Interviewer: The target is a Peptidase MA-like domain-containing protein.

Target sequence: MAKTTQKHFETFKAECEKWVERYGLKDWRIHYFHKEALDGCMASYSAKILDRVASMFLNPDWKKTTITDYDLKQSAFHEVSHLFFSRIWMLAMDRFACERDIDEEIHVFIRTLENVLWHENKS

Starting binder: GRRRLRALLRRAKRIVRIMRRLVLQYRRENNGDLPDNPPFIFTPGDDIYDELAARAAGPPDPEAKLEAQLMVLAERLGDVLNEAQAELDR

Computed backbone of the complex, before any changes:
């Protein structure tokens, strides 16, 4: 088993912050820890969705024999993706939510993507 | 260039519309109860749970199925955003 270093943790955190920006999640308060979460995965998260508070964990001990930047970045992407759809996931489960609530969240996603992807460039 | 970024935006919007459809379909079919708390108490297990549910034999429950579908959409959206970054870096 390979151990993750401080440099690995910095790579993981930087990649998480990149995806937080791309997904438009800057209103979340996110704490990053280089320590094992409850189940011992390579990385994990916990979140209080209604409070928009999350903790991201990079496990010091990985089950793999080598640790690559690709693995760290994939782990970061995976954890931040859970935050990305956490609210729409909650709305899917909320029997008191209506279609308008869902459409409002979809609108937020579309507007965020427009801000990231669409610029009128001068030719 | 700008033409490529507009195509990527259209792809991203299509993914978001599929997300909307999956959520609305889930609600019509399941009349699911709101969990007492969002799954943040089990957050360290969410990533493992998603991967295990995707690889497990037997059918996932409706909530796990929706979550797995949303992760597939997140992966496809991530691909779009990576392509967009590469285009912007040119």
């Amino acid at each position: 088993m390979a151990k993750t270093t401080q440099k690995h943790f910095e790579t993981f955190k930087a990649e998480c912050e990149k995806w937080v920006e791309r997904y438009g999640l800057k209103d979340w308060r996110i704490h990053y820890f280089h320590k094992e979460a409850l189940d011992g995965c390579m990385a994990s998260y916990s979140a209080k969705i209604l409070d928009r508070v999350a903790s991201m964990f990079l496990n010091p001990d990985w089950k793999k024999t080598t640790i690559t930047d690709y693995d760290l970045k994939q782990s970061a992407f995976h954890e931040v993706s859970h935050l990305f759809f956490s609210r729409i996931w909650m709305l899917a489960m909320d029997r008191f939510a209506c279609e308008r609530d869902i459409d409002e969240e979809i609108h937020v996603f579309i507007r965020t993507l427009e801000n990231v992807l669409w610029h009128e460039n001068k030719s | 260039g700008r033409r490529r970024l507009r195509a990527l935006l259209r792809r991203a919007k299509r993914i978001v519309r599929i997300m909307r459809r999956l959520v609305l379909q889930y609600r019509r079919e399941n009349n699911g109860d709101l969990p007492d708390n969002p799954p943040f108490i089990f957050t360290p297990g969410d990533d493992i749970y998603d991967e295990l549910a995707a690889r497990a034999a037997g059918p996932p429950d409706p909530e796990a199925k929706l979550e797995a579908q949303l992760m597939v959409l997140a992966e496809r959206l991530g691909d779009v955003l990576n392509e967009a970054q590469a285009e912007l870096d040119r």

Designer: Nothing here is measured; structures and binding effects alike are computed predictions.

Interviewer: What does P35Q/A74Q do to the binder?

Designer: Loop residue P35 rests on target M93, while A74, in helix 3, grazes target Y23, F77, S81 and F85. The pair is predicted to impair binding severely, and no reliable pose emerges. Glutamine may be too bulky at 74, though neither substitution is isolated. The starting binder remains the parent, the design being built on.

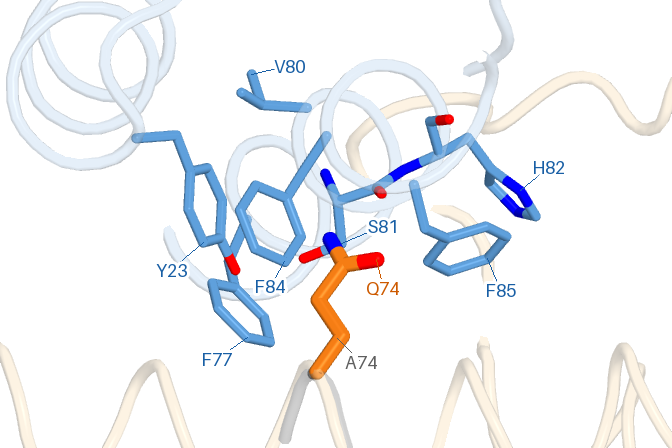
A74Q overlaid on the parent's pose, with the old side chain gray, the new one orange and target residues, including F77, S81 and F85, blue. These views use one predicted model apiece and draw its polar contacts as dashes; the discussion ignores those that don't recur across predictions.

Interviewer: And Y26M/L34Y?

Designer: Y26, in helix 1, contacts target A92 and M93, and loop residue L34 also meets M93. Predicted affinity is much lower. Without a dependable pose, I can only suggest that packing around M93 is disturbed.

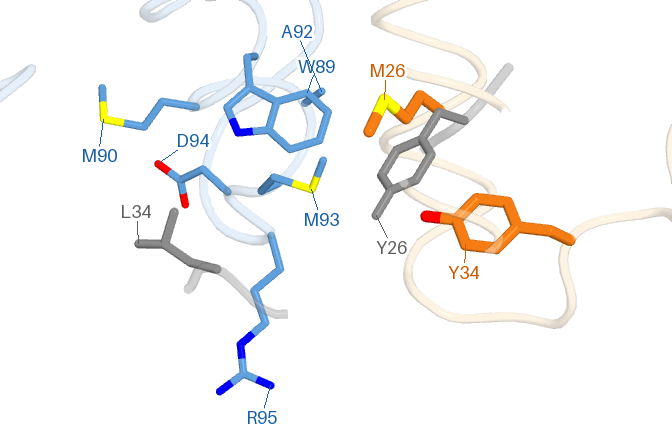
Y26M/L34Y overlaid on the parent's pose near target A92, M93 and R95.

Interviewer: What about D47P/E67R?

Designer: D47, in helix 2, has no stable target contact; E67, in helix 3, lies against target H82, F85 and W89. This is expected to hurt badly. The binder's placement becomes uncertain. Proline could break the helix, or arginine could fit poorly among those rings.

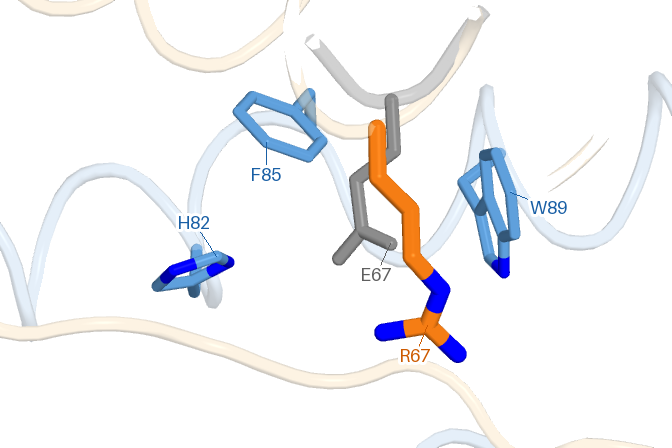
E67R overlaid on the parent's pose beside target H82, F85 and W89.

Interviewer: How does Y26V/T43I fare?

Designer: Y26 meets target A92 and M93, and loop residue T43 touches target S46. Predicted affinity falls sharply. V26 only brushes M93, and I43 finds no lasting partner. Valine may be too short to replace the ring, and its branching suits helices poorly.

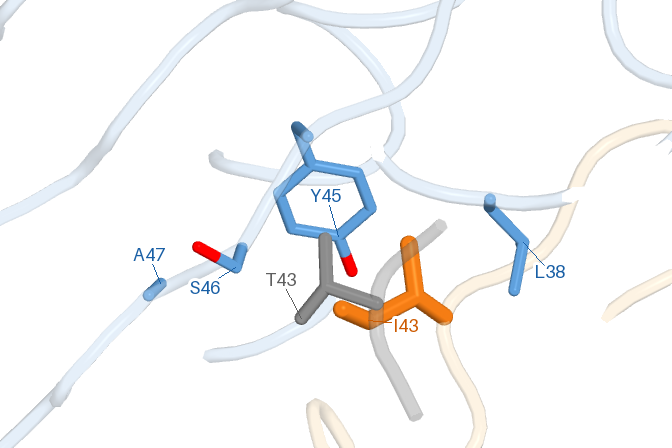
T43I near target Y45, S46 and A47.

Interviewer: What happens with N82D/L88R?

Designer: Both sit in helix 3. N82 leans on target W19 and hydrogen-bonds to target R22, while L88 skims target V116. The pair is predicted to improve binding and becomes the parent. D82 keeps W19 and forms a salt bridge with R22, and R88 reaches target E120. Matching opposite charges probably helps, though either substitution could be responsible.

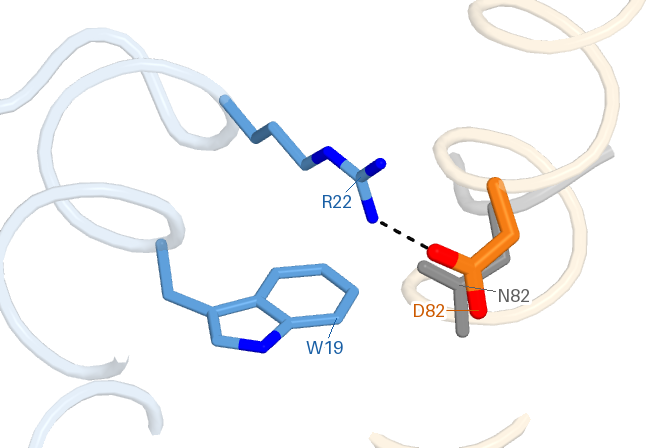
N82D with target W19 and R22.

Interviewer: And M19Q/E67L?

Designer: In this parent, helix 1's M19 contacts target I88 and F109, and E67 contacts target H82 and W89. Predicted affinity is lower. Q19 keeps only I88, L67 keeps only W89, and the binder shifts, breaking its R20 salt bridge to target E99. Position 19 may need a hydrophobic side chain, and 67 a polar one.

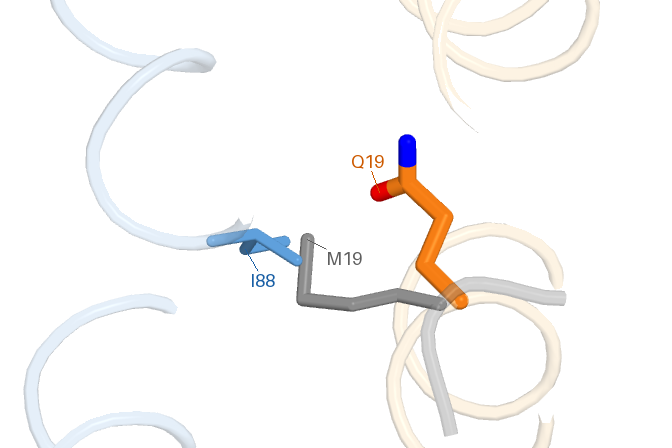
M19Q beside target I88, with the parent overlaid on the new pose.

Interviewer: What comes of E63D/A74S?

Designer: E63, in helix 3, rests on target W89 and M93; A74 lightly touches target Y23, F77, S81 and F85. These substitutions are expected to hurt. In a shifted pose, D63 loses both contacts, although S74 hydrogen-bonds to W89. Aspartate probably lacks the reach, and the new bond seems not to compensate.

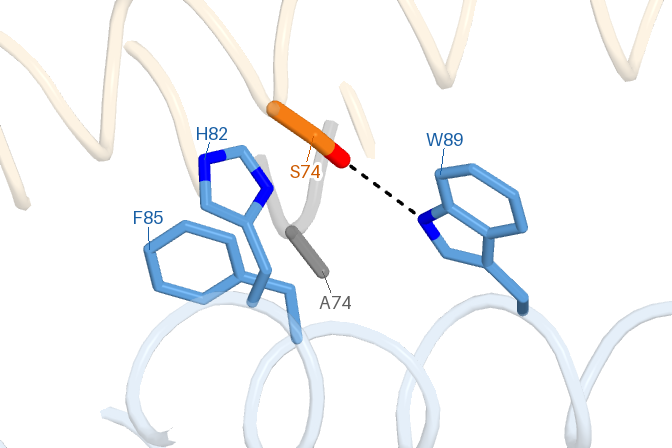
A74S with target H82, F85 and W89, the parent overlaid on the new pose.

Interviewer: How about E63K/L81P?

Designer: E63 meets target W89 and M93, and L81 nestles against target W19, R22, Y23 and L117. Predicted affinity is far lower, with no trustworthy pose. Proline likely distorts helix 3 while removing leucine's packing, but the charge reversal may contribute.

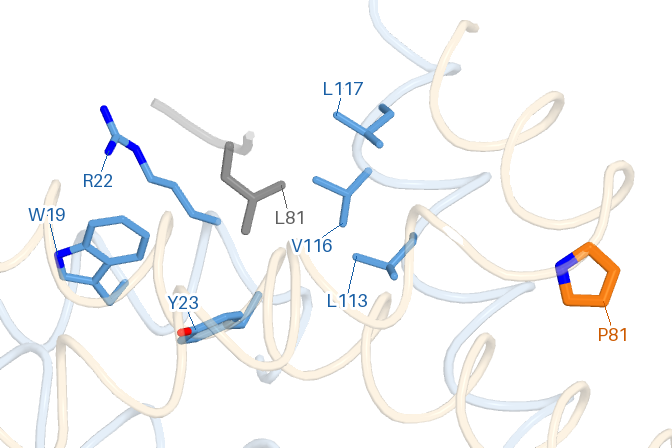
L81P overlaid on the parent's pose among target W19, R22, Y23 and L117.

Interviewer: And L8M/Q85N?

Designer: L8, in helix 1, just reaches target L117; Q85, in helix 3, lies against target R22. Predicted binding is about the same, so the parent stays. M8 has no persistent contact, and N85 retains R22, suggesting that both positions tolerate conservative changes.

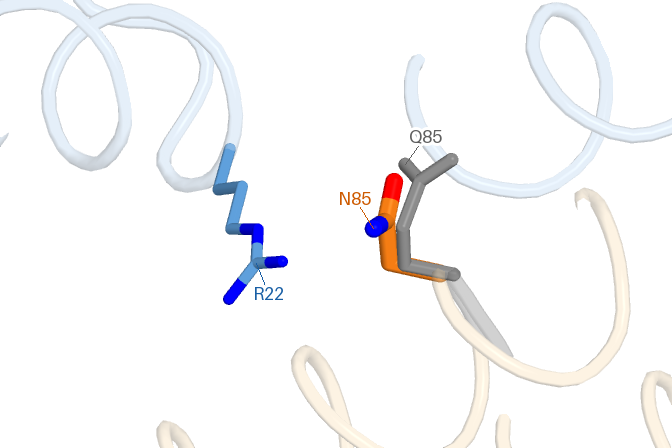
Q85N beside target R22.

Interviewer: What does L9I/E63L do?

Designer: L9, in helix 1, sits against target L113, E114 and L117, and E63 against target W89 and M93. The design is predicted to impair binding greatly. The pose moves, with I9 touching target L117 and W118, while L63 keeps both partners. Isoleucine's shape or the lost charge might matter, but the contacts don't explain so large a drop.

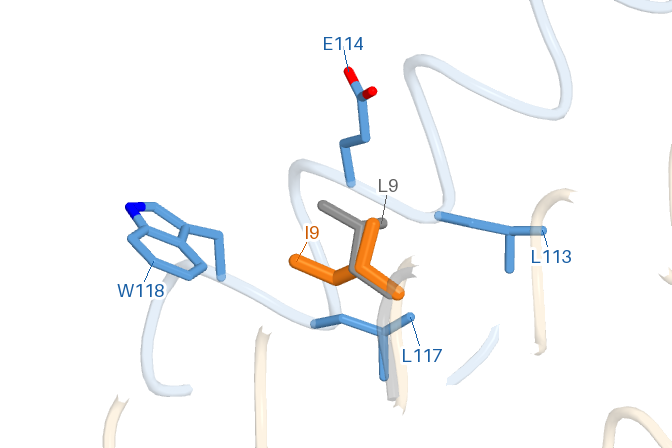
L9I with target L113, E114, L117 and W118.

Interviewer: What about T43P/L70F?

Designer: T43 has no regular target contact in this parent, and L70, in helix 3, touches target F85 and W89. Predicted affinity is higher, and this becomes the parent. F70 keeps both contacts and adds target I88, while P43 stays unengaged. The larger ring plausibly fills this hydrophobic patch better, though proline may also stiffen the loop.

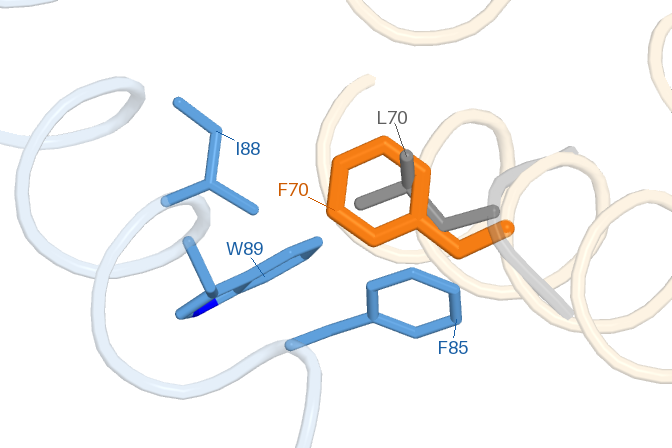
L70F with target F85, I88 and W89.

Interviewer: How does P35Q/E67Q come out?

Designer: P35 now lacks a steady partner, while E67 hydrogen-bonds to target H82 and lies against it and target W89. Predicted affinity hardly changes, and the parent is kept. Q35 grazes target E99; Q67 touches both rings without the hydrogen bond. The charge at 67 looks dispensable, and A74Q becomes the likelier culprit in P35Q/A74Q.

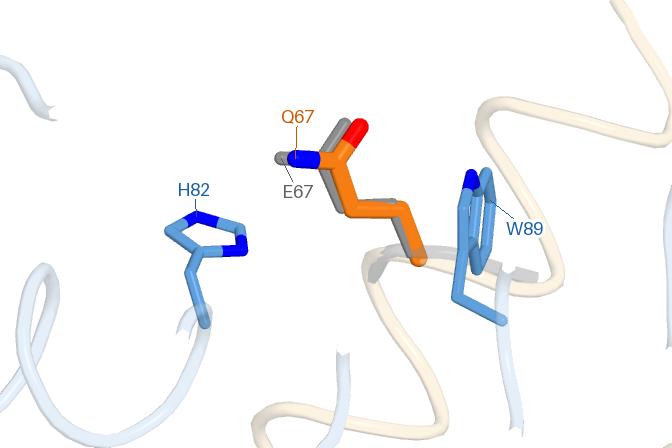
E67Q beside target H82 and W89.

Interviewer: And L9R/M71S?

Designer: L9 now contacts target E114, L117 and W118, and helix 3's M71 contacts target H78 and S81. The pair is expected to hurt. R9 holds only W118, S71 loses its contacts, and a salt bridge from binder R88 to target E120 disappears. Reduced nonpolar packing at either position could account for it.

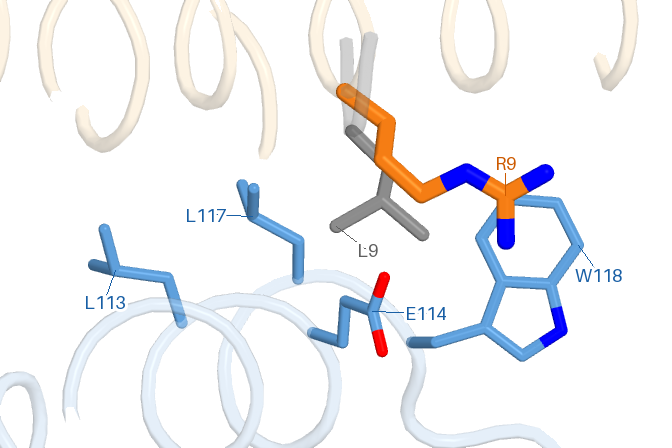
L9R with target L113, E114, L117 and W118.

Interviewer: What happens with R6E/R27Q?

Designer: Both lie in helix 1. R6 rests on target W118. R27 hydrogen-bonds to the backbone of target L91, A92, D94 and A97, and presses against target A92, A97 and I102. Predicted affinity drops steeply. Neither new residue holds a contact, and the binder moves. Glutamine cannot match arginine's reach and array of hydrogen-bond donors, which I suspect matters most, though R6E may share the blame.

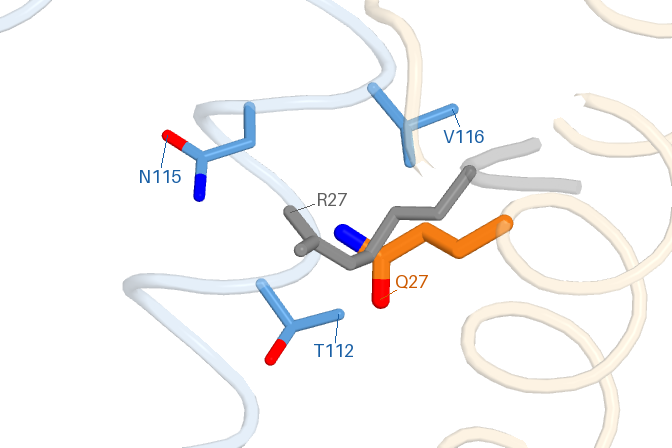
R27Q with target T112, N115 and V116, the parent overlaid on the new pose.

Interviewer: How about M19L/E67Q?

Designer: M19 touches target F85, I88 and F109, and E67 engages target H82 and W89. Binding is predicted to stay about level, so the parent stands. The pose shifts, with L19 on target F85, I106 and F109, and Q67 on W89 alone. Leucine apparently supplies hydrophobic packing at 19 that glutamine does not.

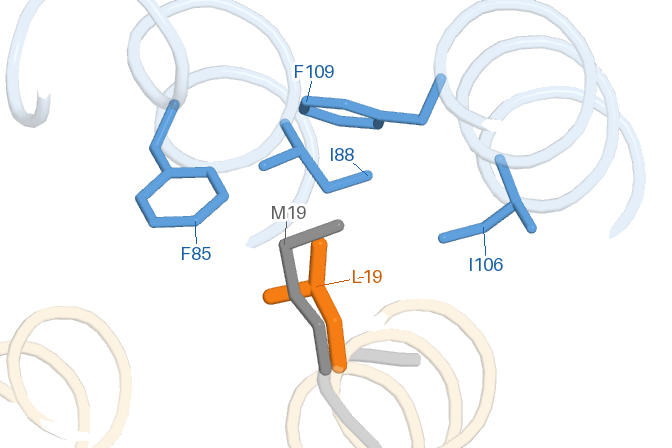
M19L among target F85, I88, I106 and F109.

Interviewer: And Y26F/N31Q?

Designer: Y26 contacts target M93, and N31, also in helix 1, brushes target R95. Little change in binding is expected, and neither substitution is carried forward. F26 meets target A92 and M93, while Q31 lightly touches those two and R95. Considering the methionine and valine designs, the ring at 26 seems more important than its hydroxyl.

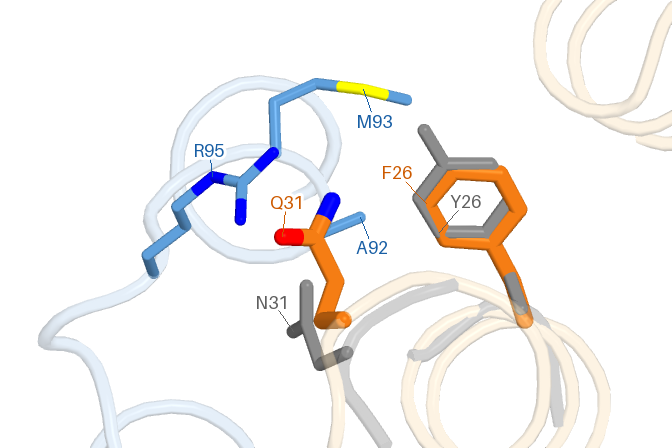
Y26F/N31Q with target A92, M93 and R95.

Interviewer: Which design is best overall?

Designer: The one carrying T43P/L70F/N82D/L88R. Its predicted affinity is higher than the starting binder's, and its interface is modelled with confidence.

Final sequence: GRRRLRALLRRAKRIVRIMRRLVLQYRRENNGDLPDNPPFIFPPGDDIYDELAARAAGPPDPEAKLEAQFMVLAERLGDVLDEAQAERDR

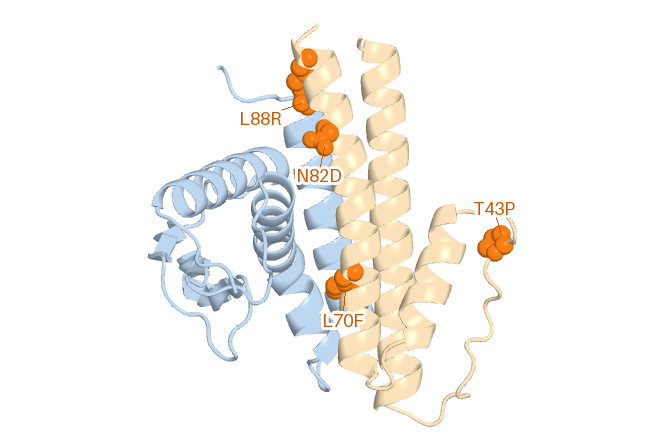
The final complex, with the target pale blue, the binder pale orange and side chains that differ from the start as orange spheres.

Interviewer: What does this target want from a binder?

Designer: The predictions favor two helices presenting hydrophobic faces, bordered by matched charges. On binder helix 1, they favor L9 against target L117 and W118, V16 and methionine or leucine at 19 near target F109, and an aromatic ring at 26 on target M93. Binder K13 pairs with target E114, binder R20 with target E99 and D103, and binder R27 grips the target's backbone.

On helix 3, they favor glutamate at 63 and glutamate or glutamine at 67 beside target W89, F70 on target F85, I88 and W89, a small alanine at 74, and nonpolar M71, L77 and L81. Binder D82 and R88 complement target R22 and E120.

They disfavor polar replacements at 9, 19, 71 and 74, isoleucine at 9, arginine or leucine at 67, proline inside helices, and losing binder R27 or E63. Since the substitutions come in pairs, each single-position preference remains an inference.